Nanobody design against a Rhodococcus phage tail terminator protein

The target is a phage tail terminator protein from Rhodococcus, possibly a single domain of it. The site is mostly a face of beta strands and their flanking loops, where aromatic and aliphatic side chains lie among charged ones.

Target sequence: MITRTRIEDGLADFLKDVGAPIVIGKVTPTPDRVVFLNVYDEQYLRDPDRANPDVWIQLRGRAAGEDPAPANDLMDNIFRLLDNKSRYRIGDIRVARSIRVVTTSTEEDSGGRNERADSYKFHLNPS

Starting binder, a 119-residue nanobody (VHH): QVQLVESGGGLVQAGGSLRLSCAASGSVSNIQIMGWYRQAPGKQRELVAAIYSDGRTEYADSVKGRFTISRDNAKNTVYLQMNSLKPGDTAVYYCNLLQSEGLNFHLYWGQGTQVTVSS

In silico complex, binder last:
């Protein structure tokens, strides 16, 4: 069945050429340039046979320097790959549609790097 | 924590109307989306309608022209006006809410309200 791990690994692989490492889960202090990937809708993952097929995912990009542009450019590249896209695959999972539903203002972290988080909704076709 | 309570469900004849309400309470701030999903027995839950903080709306094709989503920001309440109801609209209707807090996102679901459309 479609598990959290299959979703995470499939999406990380799909985004592998975006220009930064993809780190699943917890925010880490390094590297300076990175995208963190988190599935945050716990309902789907608790009971996938009875949950709605929409999966809600945060992608949080960080880049070095005081200028927010590198972080924004990274997240805009992801946007071009994922927003309003249909009928594709992440790993062996069919995606009927993906769309960005939220973007945040770019903010400075405690180390002076810039971060932005975008939320995506993925409609999966497991059955 | 945010709690969502749906109301307005019930039994209605085909061709009739119902209005669902979903009120959010608790630590409600920075609501980005409120929406309605539905799940019929033996089927997956599907999007019915959503309304974004900027006023954009999204509808499933099966309900376009018959259902209208709206919200009252002062009451943190979303509504679904359902007109020209069909037996195929029979389902449990769930409300959801996406809230942002800095770079963190929180998604909440209601307990659901039953809508039954008799032929």
């Amino acid at each position: 069945m479609i598990t959290r791990t299959r979703i995470e690994d499939g999406l990380a692989d799909f985004l592998k050429d975006v220009g930064a490492p993809i780190v699943i889960g917890k925010v880490t202090p390094t590297p300076d340039r990175v995208v963190f990937l988190n599935v945050y809708d716990e309902q789907y993952l608790r009971d996938p046979d009875r949950a709605n097929p929409d999966v809600w995912i945060q992608l949080r990009g960080r880049a070095a320097g005081e200028d927010p542009a590198p972080a924004n450019d990274l997240m805009d590249n992801i946007f071009r790959l994922l927003d309003n896209k249909s009928r594709y695959r992440i790993g062996d999972i069919r995606v009927a549609r993906s769309i960005r539903v939220v973007t945040t203002s770019t903010e400075e972290d405690s180390g002076g790097r810039n971060e932005r988080a975008d939320s995506y909704k993925f409609h999966l076709n497991p059955s | 924590q945010v709690q969502l309570v749906e109301s307005g469900g019930g039994l209605v004849q085909a061709g009739g109307s119902l209005r669902l309400s979903c009120a959010a309470s608790g630590s409600v701030s920075n609501i980005q989306i409120m929406g309605w999903y539905r799940q019929a027995p033996g089927k997956q839950r599907e999007l019915v309608a959503a309304i974004y903080s900027d006023g954009r709306t999204e509808y499933a094709d099966s309900v376009k022209g018959r259902f209208t989503i709206s919200r009252d920001n002062a009451k943190n309440t979303v509504y679904l006006q359902m007109n020209s109801l069909k037996p195929g609209d029979t389902a449990v209707y769930y409300c959801n809410l996406l809230q942002s807090e800095g770079l963190n996102f929180h998604l909440y679901w209601g307990q659901g309200t039953q809508v039954t459309v008799s032929s």

Numbering runs sequentially along each chain and follows no antibody scheme. At the start, the binder's CDR3 lies across target Y40, W56, V102 and A117, with CDR1, CDR2 and the framework adding contacts nearby. Each step applies swaps to the incumbent, the best binder so far. Every structure, and every gain, loss or tie in binding, is a computational estimate rather than a measurement.

1. With L107I, predicted binding comes out weaker than for the incumbent. In CDR3, L107 rests against target Y40, D41 and W56. Isoleucine branches closer to the backbone and may fit less well in these surroundings, but the variant has no reliable pose to check. The starting design stays.

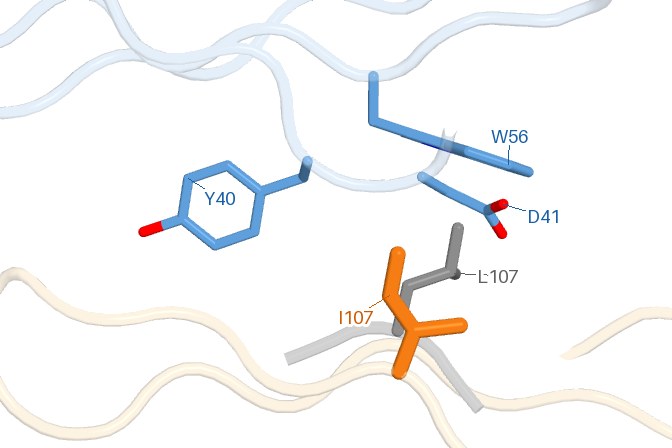
Binder swap L107I beside target Y40, D41 and W56, with the old side chain gray, the new one orange and target residues blue. The close-ups each come from a single predicted structure, whose polar contacts are dashed; the text goes by what most predictions agree on, which may be fewer bonds.

2. Here Y52K+E58D+N96P+F105P is examined. Modelled binding is greatly diminished, and the complex cannot be placed with confidence. The binder gives up Y52 against target V101, and the F105 ring that spans target Y40, Q58, V102, T104 and the A117 to S119 stretch. Prolines may also distort CDR3, though no single swap can be blamed.

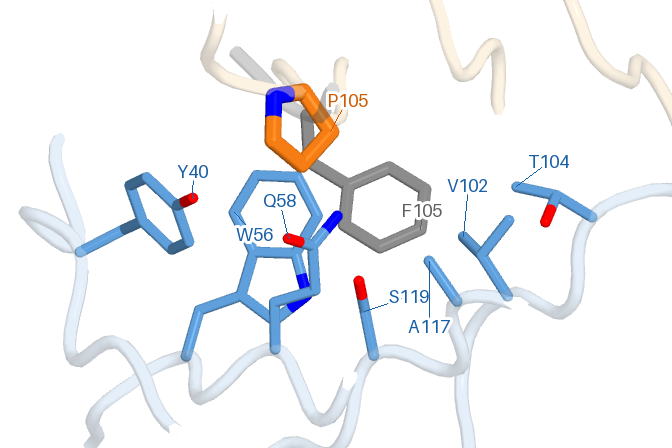
F105P with target Y40, W56, Q58, V102, T104, A117 and S119.

3. Predicted binding change for L103Q: a decrease. L103, in CDR3, hydrogen-bonds through its backbone to target Q58 and lies against R60, T104, E107, E115, R116 and A117. Many of these are charged, but their carbon stems may suit a nonpolar partner better than an amide. No dependable pose emerges to confirm this.

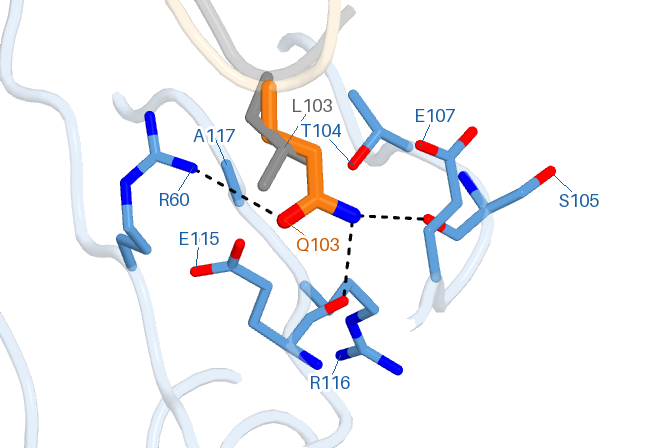
L103Q with target R60, T104, S105, E107, E115, R116 and A117.

4. Provided E58W is present, the binder's hold is expected to loosen sharply. E58, in CDR2, only grazes target K121, and the variant's placement is uncertain. Trading an acid for a bulky ring near a lysine plausibly costs charge complementarity, or crowds the interface.

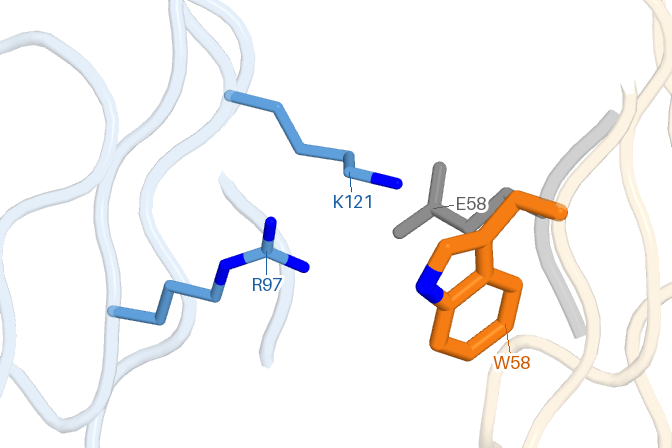
E58W, overlaid on the earlier design's pose, with target R97 and K121.

5. With I33E+R56D+N96I+L107I, predicted binding comes out far stronger. In CDR1, I33 lay against target W56 and V101, whereas E33 hydrogen-bonds to W56 and forms a salt bridge with K121. In CDR3, I96 settles against target W56, which N96 only brushed, and I107 touches D41 and W56. Binder position 56, in CDR2, has no steady contact before or after. Binder Y37 gains packing with target D54 and W56, and binder Y52 a hydrogen bond to K121.

Better pairing with the lysine and fuller cover of the tryptophan are likely reasons, but the credit belongs to the set. L107I, unfavorable alone, is carried forward with the rest in the new incumbent.

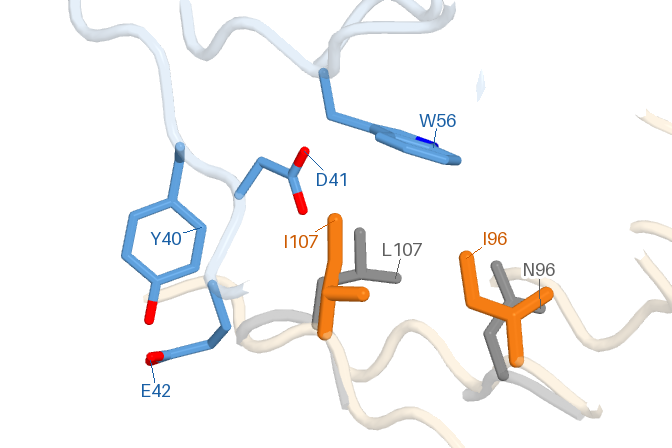
L107I and N96I with target Y40, D41, E42 and W56.

6. Here S53K is examined. Computed binding is diminished. Neither side chain at this CDR2 position has a lasting target contact, and binder Y37 loses its touch on target N52. Added positive charge may be unwelcome, but the contacts do not really explain the result.

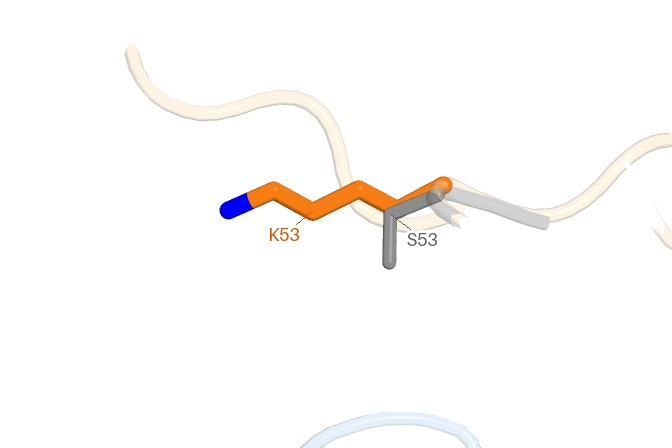
S53K on the binder, with no target residue near enough to draw.

7. Predicted binding change for A50E+I96Y+L103Q+H106I: a decrease. On the binder, E50 gains a salt bridge to target K121, Y96 stays against W56, and I106 skims Y40 as histidine did. Q103 adds hydrogen bonds to target R60 and the backbone of S105 and E115. Meanwhile binder Y52 loses target V101 and K121, and binder E58 loses the salt bridge to K121 that it makes in the incumbent. The new acid may simply displace the lysine's existing partners, so the added polar contacts bring no net gain.

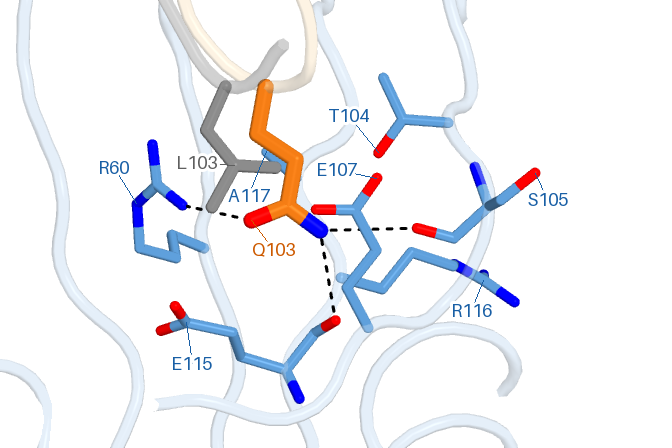
L103Q with target R60, T104, S105, E107, E115, R116 and A117.

8. Provided L103M is present, the binder's hold is predicted to tighten. M103 keeps the backbone hydrogen bond to target Q58 and the packing with R60, E115 and A117, while exchanging T104 for R116. A flexible, nonpolar chain probably follows these long side chains better than branched leucine does. This variant becomes the incumbent.

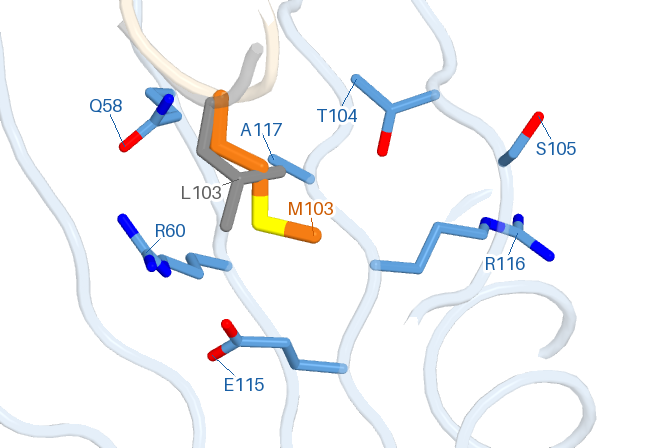
L103M with target Q58, R60, T104, S105, E115, R116 and A117.

9. With F105H, modelled binding comes out far weaker, and no trustworthy pose remains. F105 sits among target Y40, Q58, V102, T104, A117 and S119. Histidine keeps a ring, but a smaller and more polar one, which suggests that this patch needs a broad hydrophobic face.

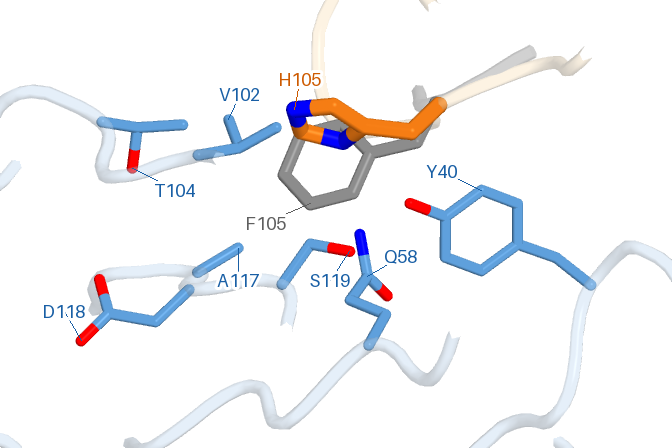
F105H, overlaid on the earlier design's pose, with target Y40, Q58, V102, T104, A117, D118 and S119.

10. Here Q32K+L98R+G102E+F105K is examined. Predicted binding is greatly diminished, with no settled placement. Binder Q32, L98 and F105 all touch target V102, and L98 also meets Y40 and V101, while binder G102 is just within reach of T104. Burying charges on this largely nonpolar patch is probably costly, though the swaps cannot be separated.

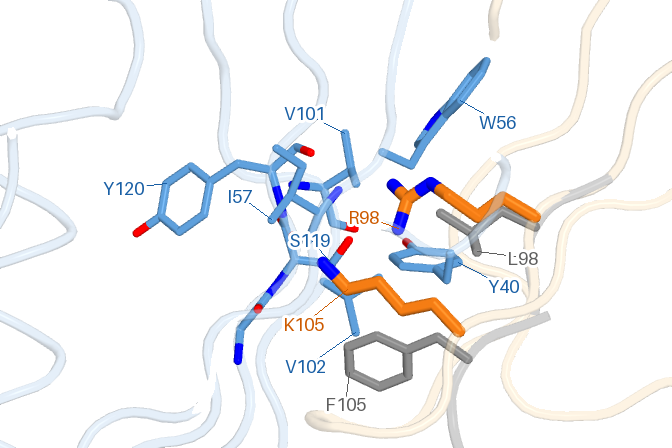
F105K and L98R, overlaid on the earlier design's pose, with target Y40, W56, I57, V101, V102, D118, S119 and Y120.

11. Predicted binding change for E33V+E58K+L98G+I107T: a large decrease, without a credible pose. In the incumbent, binder E33 pairs with target K121, and binder E58 bridges R97 and K121 and hydrogen-bonds to H123. Both acids go, and a lysine arrives beside that basic cluster. L98G and I107T also strip nonpolar surface from around target Y40. Any of these could contribute.

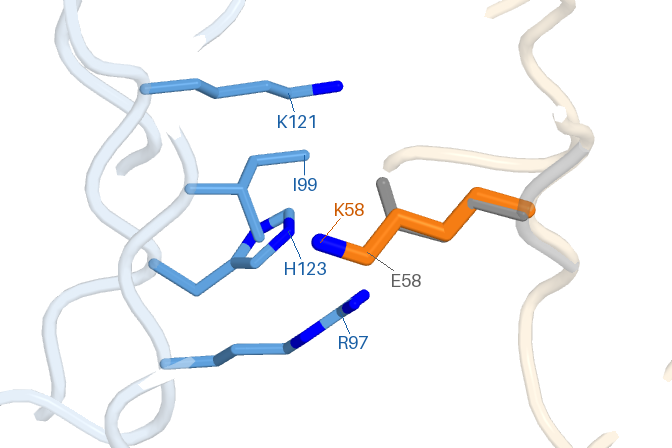
E58K, overlaid on the earlier design's pose, with target R97, I99, K121 and H123.

12. Provided Q32W+Y52K+G102S+I107Y is present, the hold is expected to loosen greatly. Binder Y52 covers target I99 and V101 and hydrogen-bonds to K121, so a lysine there could both lose packing and repel. Larger rings at binder 32 and 107 may crowd target V102 and W56. The pose is too uncertain to tell.

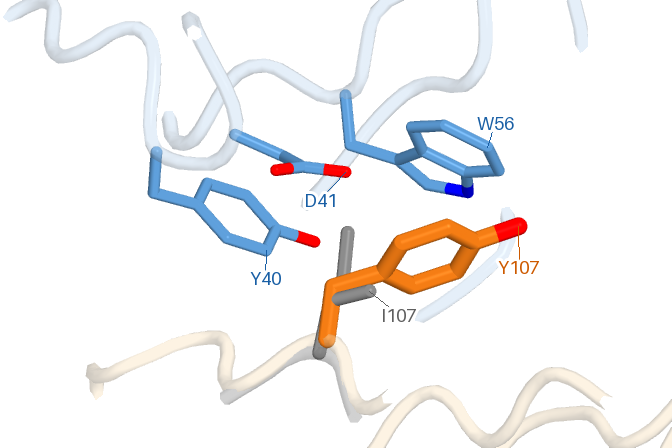
I107Y, overlaid on the earlier design's pose, with target Y40, D41 and W56.

13. With Y52M+I96V+G102N+I107F, computed binding comes out far weaker, and the model finds no convincing arrangement. Methionine lacks the hydroxyl that binder Y52 offers target K121. Around target W56, binder 96 shrinks while 107 grows, and the loss of binder G102 may restrict CDR3. Keeping the packing residues hydrophobic does not seem to be enough.

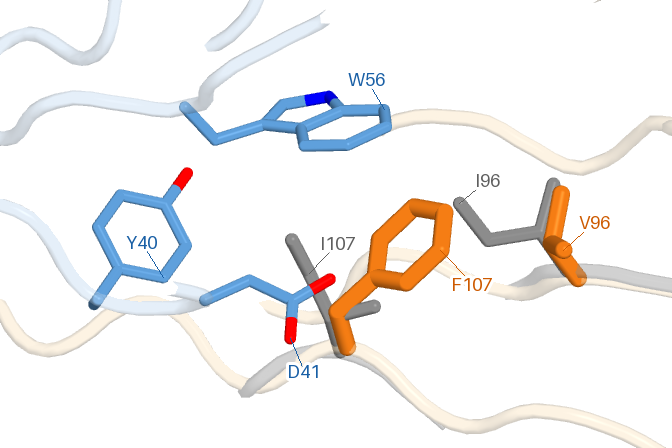
I107F and I96V, overlaid on the earlier design's pose, with target Y40, D41 and W56.

14. Here Q32E is examined. Predicted binding is essentially unaffected. At this CDR1 position glutamate leans on target V102 as glutamine did, and binder E33 gains some packing with W56 and K121. The contact seems to depend on the shape the two side chains share. The incumbent stays.

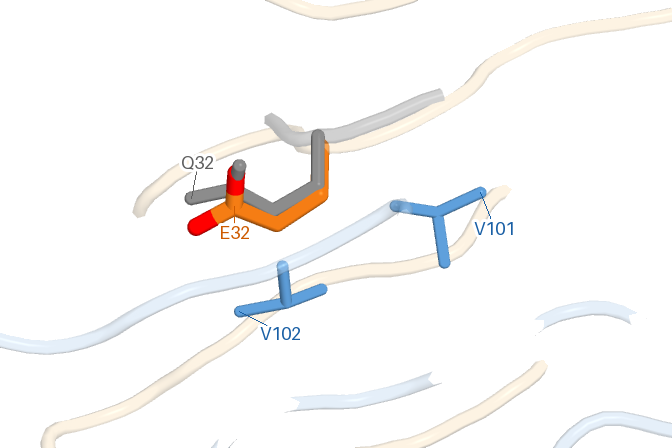
Q32E with target V101 and V102.

15. Predicted binding change for I107M: about none. M107 meets the same target Y40, D41 and W56, and framework W109 gains contact with target Q43. In this background either aliphatic chain appears to serve, and I107 is kept.

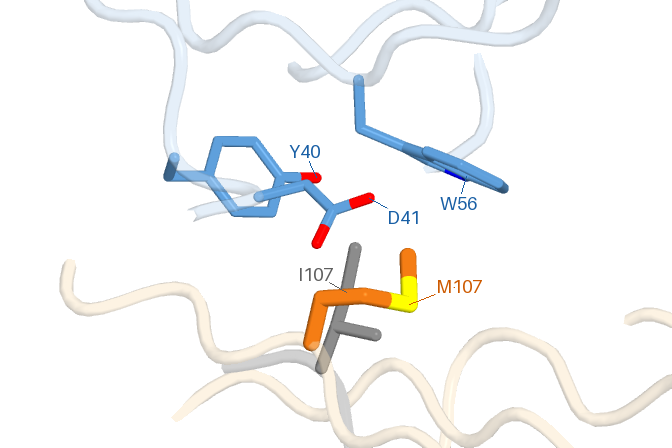
I107M with target Y40, D41 and W56.

16. Provided L98V is present, the modelled hold loosens. L98 reaches target Y40, V101 and V102, whereas the shorter valine contacts W56 instead. Binder F105 also picks up W56 and loses target Q58, T104 and A117. Leucine thus appears both to cover its own patch and to keep the neighboring ring in place.

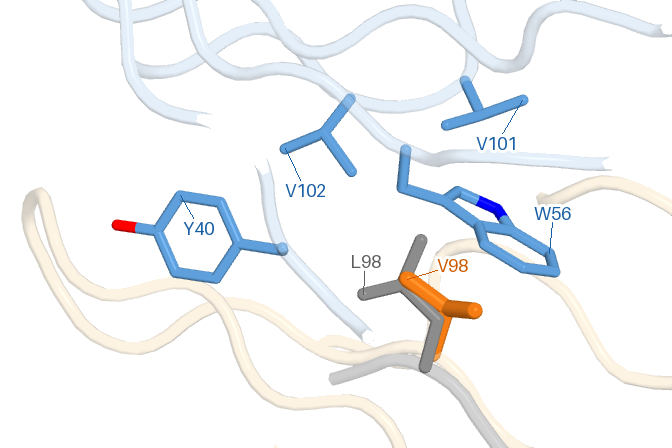
L98V with target Y40, W56, V101 and V102.

17. With Q32K+I96Y+L98V+S100F, predicted binding comes out far weaker, and the pose is unreliable. L98V is already unfavorable alone. The other swaps put a charge by target V102, a large ring against W56, and another ring where binder S100 hardly reached V102. Crowding may deepen the loss.

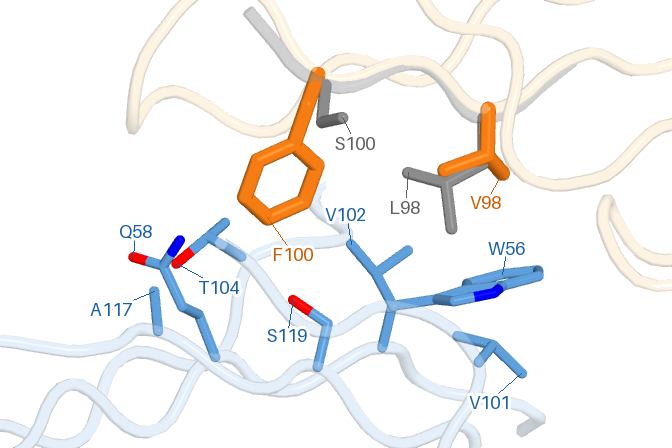
L98V and S100F with target W56, Q58, V101, V102, T104, A117 and S119.

18. Here Y52V+E58R+I96F+F105I is examined. Computed binding is greatly diminished, with no secure placement. The binder loses its Y52 and E58 partners for target K121, sets an arginine near target R97, adds bulk against W56 and gives up the F105 ring. Their separate effects are unresolved.

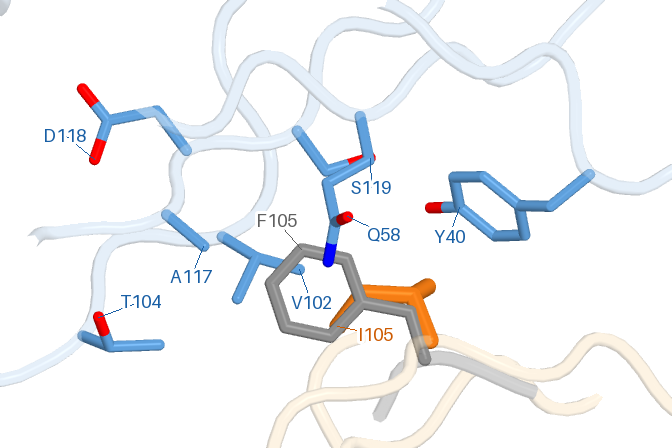
F105I, overlaid on the earlier design's pose, with target Y40, Q58, V102, T104, A117, D118 and S119.

The best design overall is the incumbent from step 8, carrying I33E+R56D+N96I+L103M+L107I. It is predicted to bind far more strongly than the start, with a confidently modelled interface.

Final sequence: QVQLVESGGGLVQAGGSLRLSCAASGSVSNIQEMGWYRQAPGKQRELVAAIYSDGDTEYADSVKGRFTISRDNAKNTVYLQMNSLKPGDTAVYYCILLQSEGMNFHIYWGQGTQVTVSS

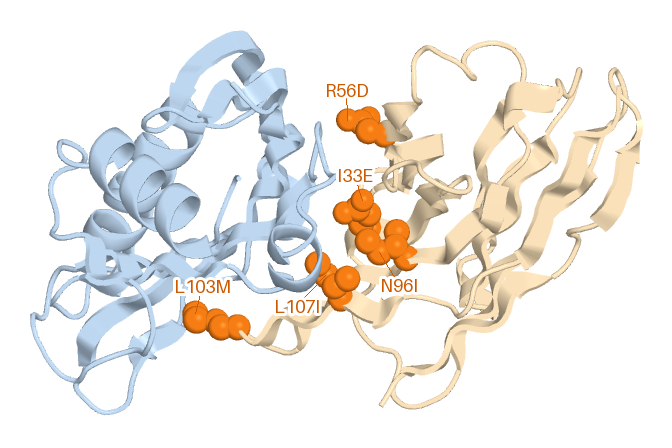
The whole final complex, with the target pale blue, the binder pale orange and side chains that differ from the start as orange spheres.

The predictions favor a well-fitted nonpolar CDR3 against this target. They prefer phenylalanine at binder 105 and leucine at 98 over target Y40 and V102, and methionine at 103 along target R60, E115, R116 and A117. Around target W56, the best design has isoleucine at binder 96 and 107, with methionine doing about as well at 107. Beside this patch, the target's R97, K121 and H123 cluster is met by acids and hydrogen-bonding tyrosines: binder E33, E58, Y37 and Y52. Binder 32 accepts glutamine or glutamate.

Single swaps argue against histidine at binder 105, valine at 98, glutamine at 103, tryptophan at 58 and lysine at 53. Combined swaps suggest, less firmly, avoiding positive charge facing the basic cluster, a further acid competing for target K121, and bulky rings at binder 96 or 107.